The starting design is a 69-residue minibinder of four helices, set against a largely helical patch of 2-phosphoglycerate kinase from Paramecium.

Target sequence: MMQEGNERKISTITKNDNVLDLVKIKVRLDEHFYIFSRFMISRMLTLSRIKKLDAIQIAKDIKKQLIDRNSLEINSNELEAIIFQTMNKFGYQNNIQKYQMVSNFYRHRTPMIIIIFGAPSIGKSLLANNLAERLNISNVLQTDIVEMVMRSINPEQFNYDGNEDFITKFKKNCRLIRRGVSTDISKCLSEGKAVIIEGSAAMPEYYLEAIDQQDPEDDQQQLQLIASFTQNEIKLKKPQRKDLLLFNQQKKLNTQFKIIFPQPDQDLEDDQQIQKHLKLCKDLDKIDQSHSMILGFLPILSRNDHLYNIENNTSKKIPKDQIEEKLNQFQSIQNELLKQRSKCILLPINLHNLEETLDTMHDIILQKILDQSI

Starting binder: MTKQELFEKILELYENSDDEDNYEEAVYLLMEYVKENSDDYGSVTDEELYNQIYFSPPFLGYVIDQYLQ

Predicted complex (target, then binder):
Amino acid sequence: MMQEGNERKISTITKNDNVLDLVKIKVRLDEHFYIFSRFMISRMLTLSRIKKLDAIQIAKDIKKQLIDRNSLEINSNELEAIIFQTMNKFGYQNNIQKYQMVSNFYRHRTPMIIIIFGAPSIGKSLLANNLAERLNISNVLQTDIVEMVMRSINPEQFNYDGNEDFITKFKKNCRLIRRGVSTDISKCLSEGKAVIIEGSAAMPEYYLEAIDQQDPEDDQQQLQLIASFTQNEIKLKKPQRKDLLLFNQQKKLNTQFKIIFPQPDQDLEDDQQIQKHLKLCKDLDKIDQSHSMILGFLPILSRNDHLYNIENNTSKKIPKDQIEEKLNQFQSIQNELLKQRSKCILLPINLHNLEETLDTMHDIILQKILDQSI
Amino acid sequence: MTKQELFEKILELYENSDDEDNYEEAVYLLMEYVKENSDDYGSVTDEELYNQIYFSPPFLGYVIDQYLQ
Repeated sequence: MMQEGNERKISTITKNDNVLDLVKIKVRLDEHFYIFSRFMISRMLTLSRIKKLDAIQIAKDIKKQLIDRNSLEINSNELEAIIFQTMNKFGYQNNIQKYQMVSNFYRHRTPMIIIIFGAPSIGKSLLANNLAERLNISNVLQTDIVEMVMRSINPEQFNYDGNEDFITKFKKNCRLIRRGVSTDISKCLSEGKAVIIEGSAAMPEYYLEAIDQQDPEDDQQQLQLIASFTQNEIKLKKPQRKDLLLFNQQKKLNTQFKIIFPQPDQDLEDDQQIQKHLKLCKDLDKIDQSHSMILGFLPILSRNDHLYNIENNTSKKIPKDQIEEKLNQFQSIQNELLKQRSKCILLPINLHNLEETLDTMHDIILQKILDQSI
Repeated sequence: MTKQELFEKILELYENSDDEDNYEEAVYLLMEYVKENSDDYGSVTDEELYNQIYFSPPFLGYVIDQYLQ
């Protein structure tokens, strides 16, 4: 590499496209500089809804333009002009505002926490992994795996009164498992990182609170629509963005959320655990979340679609004589999550078109980025 | 190797994780412990467990702290 803060011109390298990355160009931003990366630009273009192959070609074209300037340094405003001109050349002028918002979000290291709730077999893992790829997020926490690890290390903390009902035990488990993701959440918030959390062992009340209080009275028509959908009385063949307003009030779609940590539970915790718990609460309270991107999704399915997922789960086969019992159990979890719908965006799922669901999630996230930067 | 000795070794590797080989060994040692001590491991692939731990140093730190206290 001919890089080491030396600003000498590299005059002989332009004859081989494969050597573009050997030329190091400094980009000056305020009091700092960074090295131009066509791979980083390509990723931001893809995040801004530019086709992946076009994003790669735009980034290469930009790098060639920078080399042709015969200078090892460019200021950020000049680079931005070249980026927008090149985007327009490829027919993406309408994406420029999205690119600016994504670029600013990424450069400011804005914390991003996305949580995908849902009963088992609702499709959370597939949504989470595909969303992580779209957003270039490497840290995906599966609460089911967090639970497995915690149980392997200290199974005794999961022992409860045998007389408690299923949902009460489930919620107590979720409360314990919230501890297992606390360090990732705090690191994300304090260092400006991103994480997607998904899993059945997560209750919104242990993670999220609206910054502005939600109206406690929900639209009764919306409640009836949710019930009709989950009971198979209505069908949505291709869920679209306008279908979000069937299940979510507009004010909820505009709501900003913050991460919370549940208060200590003296019934579940001894004195040492309570002190660790209070420390986690105190540490979280010190973090300013007002500029963080925090969002929860709750995928919803009709009962028949949920049954389909249970019957077709290749990684964990459920015996036929247990399927109805498991469906009822999973539906009871989903019903409990639906009681907390004010804390997350309900996301109707089309089992046959994952890309439309992912596009919807992607666009909600982009709109939230736009709204916060204003 | 006792459970105590295992987690002390995981801690040592984690504290010296500027070396990527140390970090990855810590991940594999925790994975092996989970595989041996989980009643329900078959529901999770080795790759899923590896990715959960490897791409989340804060989670690994949490696990170490919970055991060695």

Every structure and binding call here is computed, not measured.

Binder F7, Y33, V63 and Y67 gather around target I153, while binder V34 and V44 meet target M148. Binder Q52 hydrogen-bonds to the strand backbone at target Q142. From helix 4, binder F59 reaches target V146 and V149, and its neighbours P58 and Y62 lie along target residues R179 to K187.

P58G with Q66L — predicted call: far better. Both sit in helix 4. The proline rested against target T183, D184 and K187, whereas glycine makes a backbone hydrogen bond to D184, plausibly using the amide hydrogen that proline lacks. Binder Q66 had no steady partner, and leucine meets target I153 and N154. Either substitution could be responsible, and both carry forward as the working design.

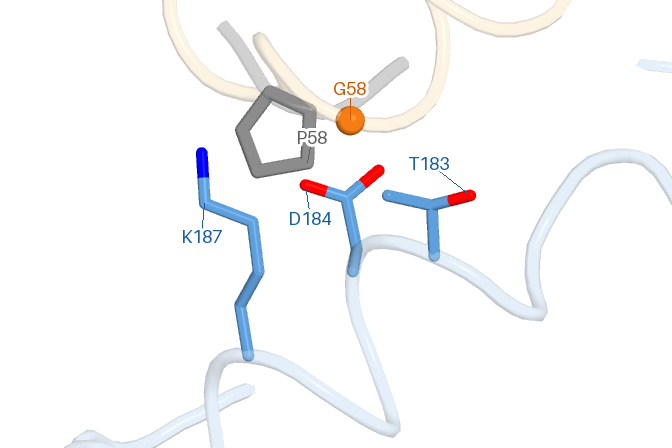
P58G beside target T183, D184 and K187, with the old side chain gray, the new residue orange and target residues blue. Dashes in these pictures mark polar contacts in a single prediction; a bond that most other predictions lack is treated as absent in the text.

With Y62W in place, the binder is predicted to bind worse. In helix 4, tryptophan covers the same target residues as tyrosine: M150, R179 and G180. The larger ring gains no partner and may disturb the fit elsewhere, since binder Q52 loses a hydrogen bond to the backbone of target V140.

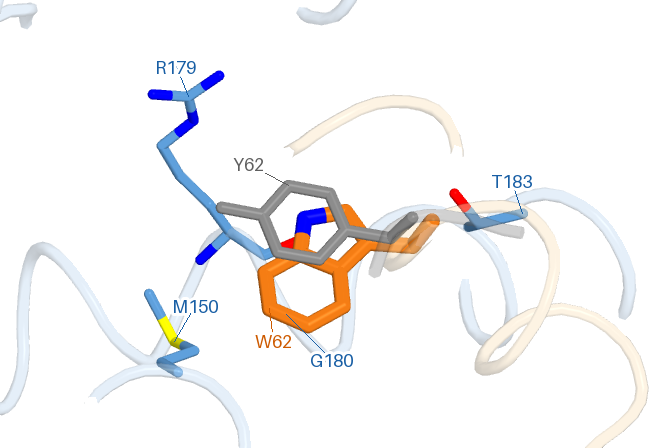
Y62W with target M150, R179, G180 and T183.

If you make S56T and G58E, modelled binding goes down sharply. Binder loop residue 56 trades a hydrogen bond to target N139 for contact with L141 and D184. Glutamate at 58 forms a salt bridge with target K187, but the backbone bond to D184 disappears. That loss may outweigh the new charge pair, though this design alone cannot separate the substitutions.

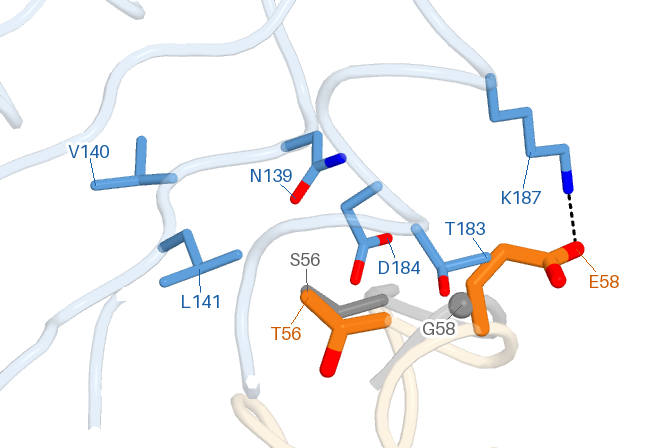
S56T and G58E with target N139, L141, T183, D184 and K187.

After D40E and L66Q, predicted affinity roughly holds. Either acid at loop position 40 only grazes target M148. Glutamine at 66 leaves target I153 and N154 and brushes Q157, Q273 and K276, which suggests the leucine's packing is dispensable. The working design keeps D40 and L66.

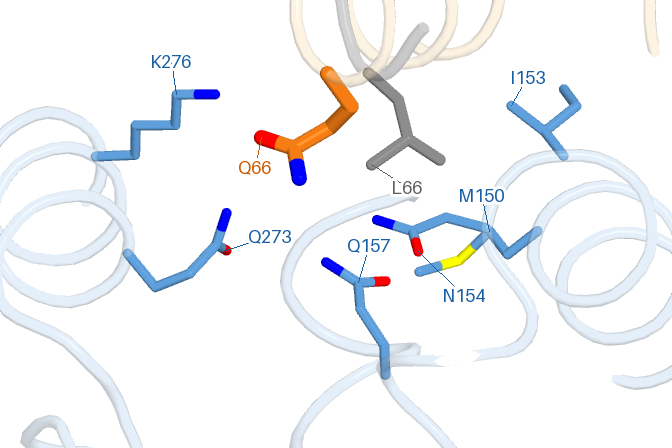
L66Q among target I153, N154, Q157, Q273 and K276.

Once Y62K is made, the binder is expected to grip about as tightly as the working design. Lysine gives up the ring's contacts with target M150, R179 and G180 and just reaches T183. The binder shifts, gaining contacts at target S152 and I153 that may compensate. Tyrosine stays.

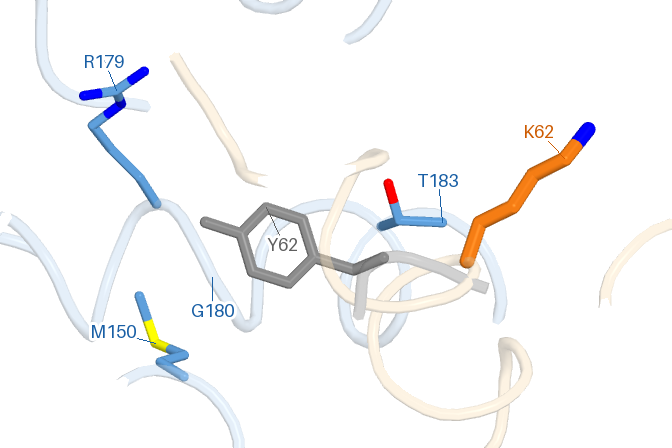
Y62K near target M150, R179, G180 and T183.

E48Y renders the binder far less sticky in the prediction. This helix 3 glutamate hardly met target I145, while tyrosine lies against it and hydrogen-bonds to target Q142. Binder V44, however, loses target I145, and binder Q52 loses target L141. The ring may be displacing better-placed neighbours.

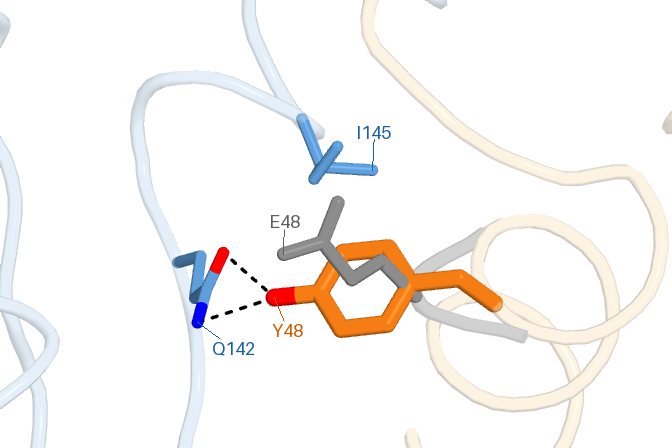
E48Y beside target Q142 and I145.

F59Y with Y62K — computed call: worse. Binder F59 contacted target V146, V149 and G180, with a backbone hydrogen bond to D184, and tyrosine keeps only V146. Binder K62 again abandons the ring's partners for target T183. Since Y62K alone changed little, F59Y is the likelier cause, perhaps because its hydroxyl suits this nonpolar site poorly.

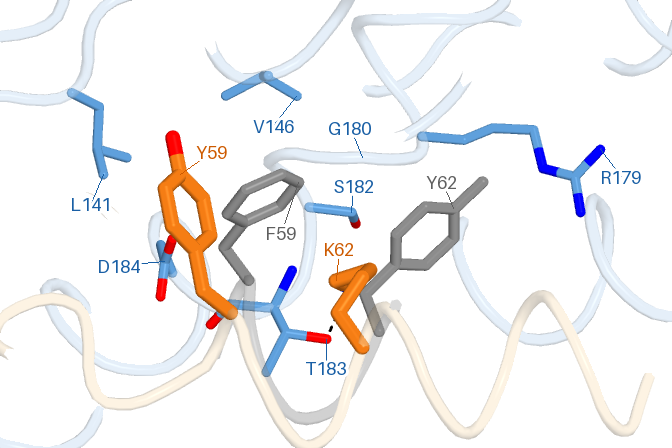
F59Y and Y62K with target V146, R179, G180, T183 and D184.

With Y33Q in place, the binder is modelled to bind about the same. In helix 2, ring packing against target I153 gives way to a hydrogen bond with the backbone of S152. The exchange appears roughly even, and it is not carried forward.

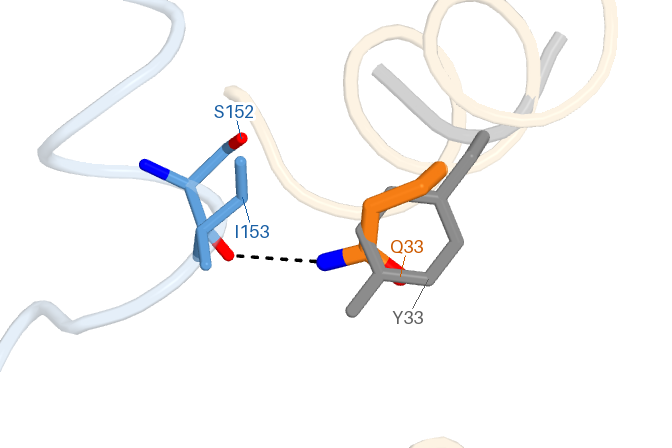
Y33Q next to target S152 and I153.

Make V44M and Q52W, and predicted binding goes down. Methionine in the loop keeps target I145 but loses M148. Tryptophan in helix 3 makes extensive contact along target N139 to Q142, yet the binder shifts and its F59 comes away from target V146 and V149. That displacement may be the cost, and it cannot be assigned to either substitution alone.

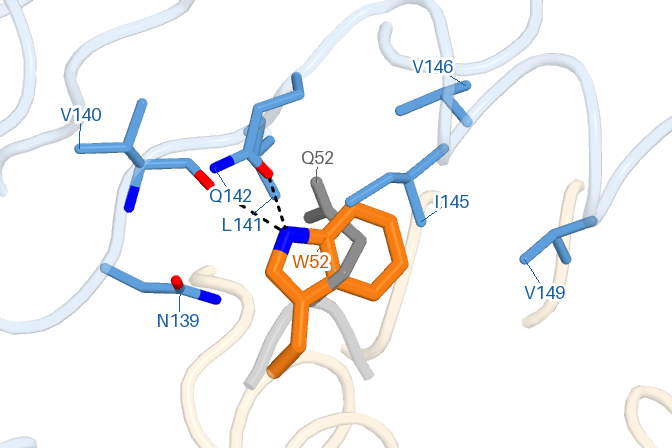
Q52W with target N139, V140, L141, Q142, I145 and V146.

As a result of N37G and F59E, computed affinity decreases. Position 37 in helix 2 only skims target S152, before and after. Glutamate at 59 loses the ring's packing on target V146, V149 and G180, along with the backbone bond to D184. A charge in a greasy site near another acid is a plausible penalty, though glycine could also loosen helix 2.

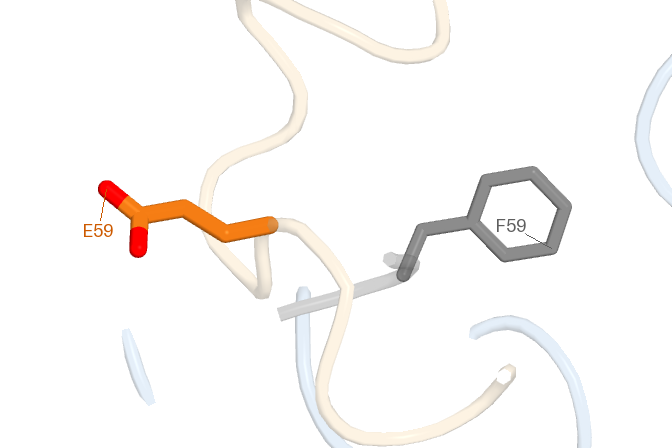
F59E, with the old binder laid onto the new pose and no target residue close enough to draw.

Once S56T is made alone, the binder is expected to grip more tightly than the working design. Serine's hydrogen bond to target N139 goes, and threonine settles against L141 and D184, probably helped by its extra methyl group. This points to G58E as the liability in the earlier pairing. T56 joins G58 and L66 in the working design.

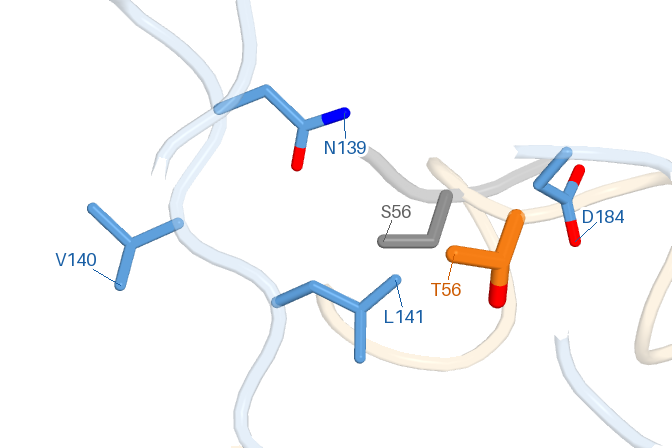
S56T with target N139, V140, L141 and D184.

F59I leaves the modelled binder far less sticky. In the working design the ring spans target V146, V149, M150 and G180, and the backbone bonds to D184. Isoleucine retains only V149, and binder Y62 also loses target R179 and G180. Hydrophobicity alone seems insufficient without the ring's reach and shape.

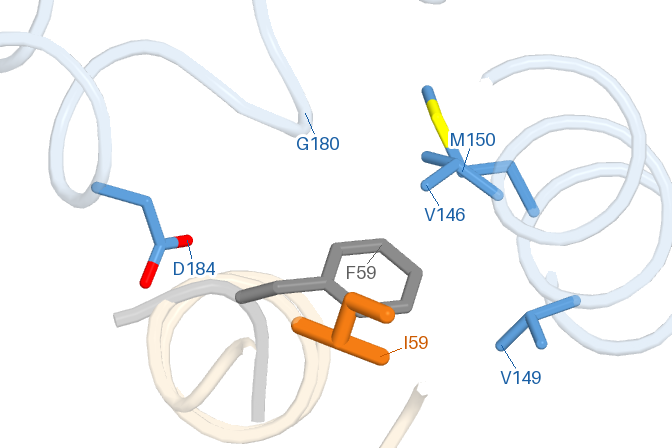
F59I among target V146, V149, M150, G180 and D184.

V34S — predicted call: about the same. This helix 2 valine touched target M148, V149 and S152. Serine keeps V149 and hydrogen-bonds to S152, while binder S38 picks up target M148, which may cover the loss. The working design retains valine.

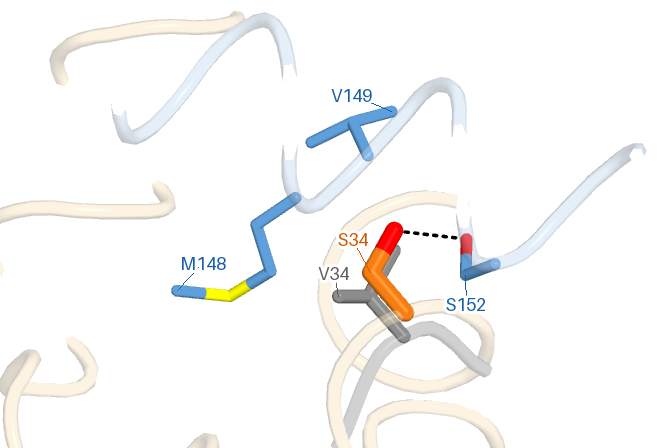
V34S beside target M148, V149 and S152.

With I10M and G58E in place, the binder is predicted to bind far worse. Position 10 in helix 1 has no steady target contact in either form. Glutamate at 58 again forfeits the backbone bond to target D184, and here it puts a negative charge close to that aspartate. This fits the earlier G58E result, although an effect of methionine on the binder's fold is not excluded.

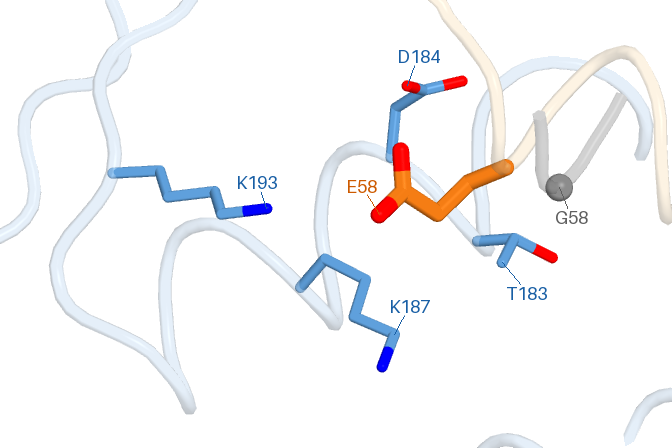
G58E near target T183, D184, K187 and K193.

If you make L49W, computed binding drops steeply. The helix 3 leucine sat lightly against target I145 and V149. Tryptophan presses on target I145 and M148, while binder V34 and V44 both lose M148. As with E48Y, a bulky ring seems to crowd out existing packing.

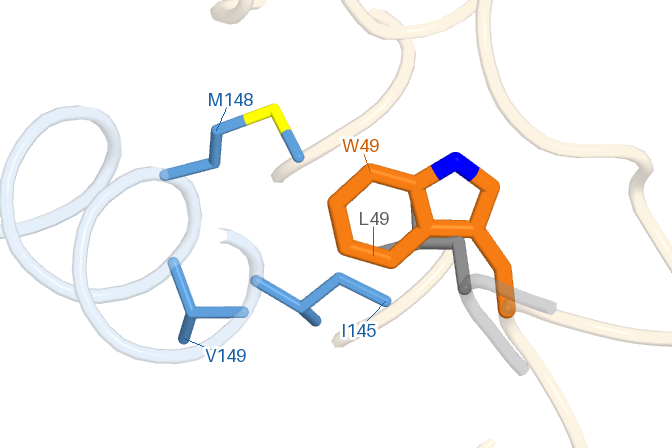
L49W with target I145, M148 and V149.

Following L66I, predicted affinity holds about level. Leucine's contact with target I153 is lost, and isoleucine only grazes M150. Binder D40 gains a salt bridge with target K316, which may compensate, though the earlier glutamine also suggests that position 66 is tolerant. Leucine stays.

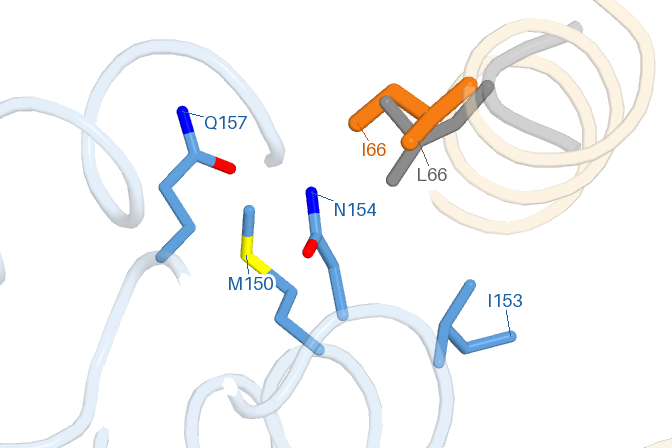
L66I near target M150, I153, N154 and Q157.

The best design overall carries S56T, P58G and Q66L. It is predicted to bind far better than the start, with a confidently modelled interface.

Final binder: MTKQELFEKILELYENSDDEDNYEEAVYLLMEYVKENSDDYGSVTDEELYNQIYFTPGFLGYVIDLYLQ

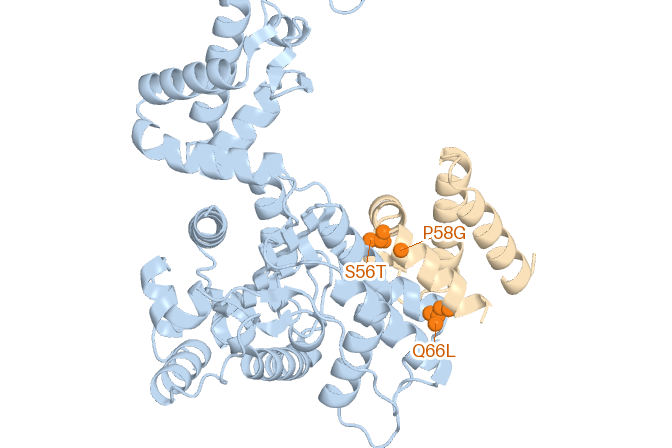
The whole final complex, with the target pale blue, the binder pale orange and S56T, P58G and Q66L as orange spheres.

The predictions favor a binder that fits the start of helix 4 closely against target D184. That means threonine at binder position 56 for packing, glycine at 58 with its backbone hydrogen bond, and phenylalanine at 59 to span target V146, V149, M150 and G180. Around this centre, binder Q52 bonds to the target strand, binder V44 covers target I145 and M148, and binder F7, V63 and Y67 give target I153 a nonpolar surround. Binder positions 33, 34 and 66 appear to tolerate polar side chains, and 62 accepts tyrosine or lysine more readily than tryptophan. The predictions disfavor glutamate at 58, every replacement tried for F59, and large aromatics at 48, 49 and possibly 52 in helix 3, where new contacts come at the expense of existing ones.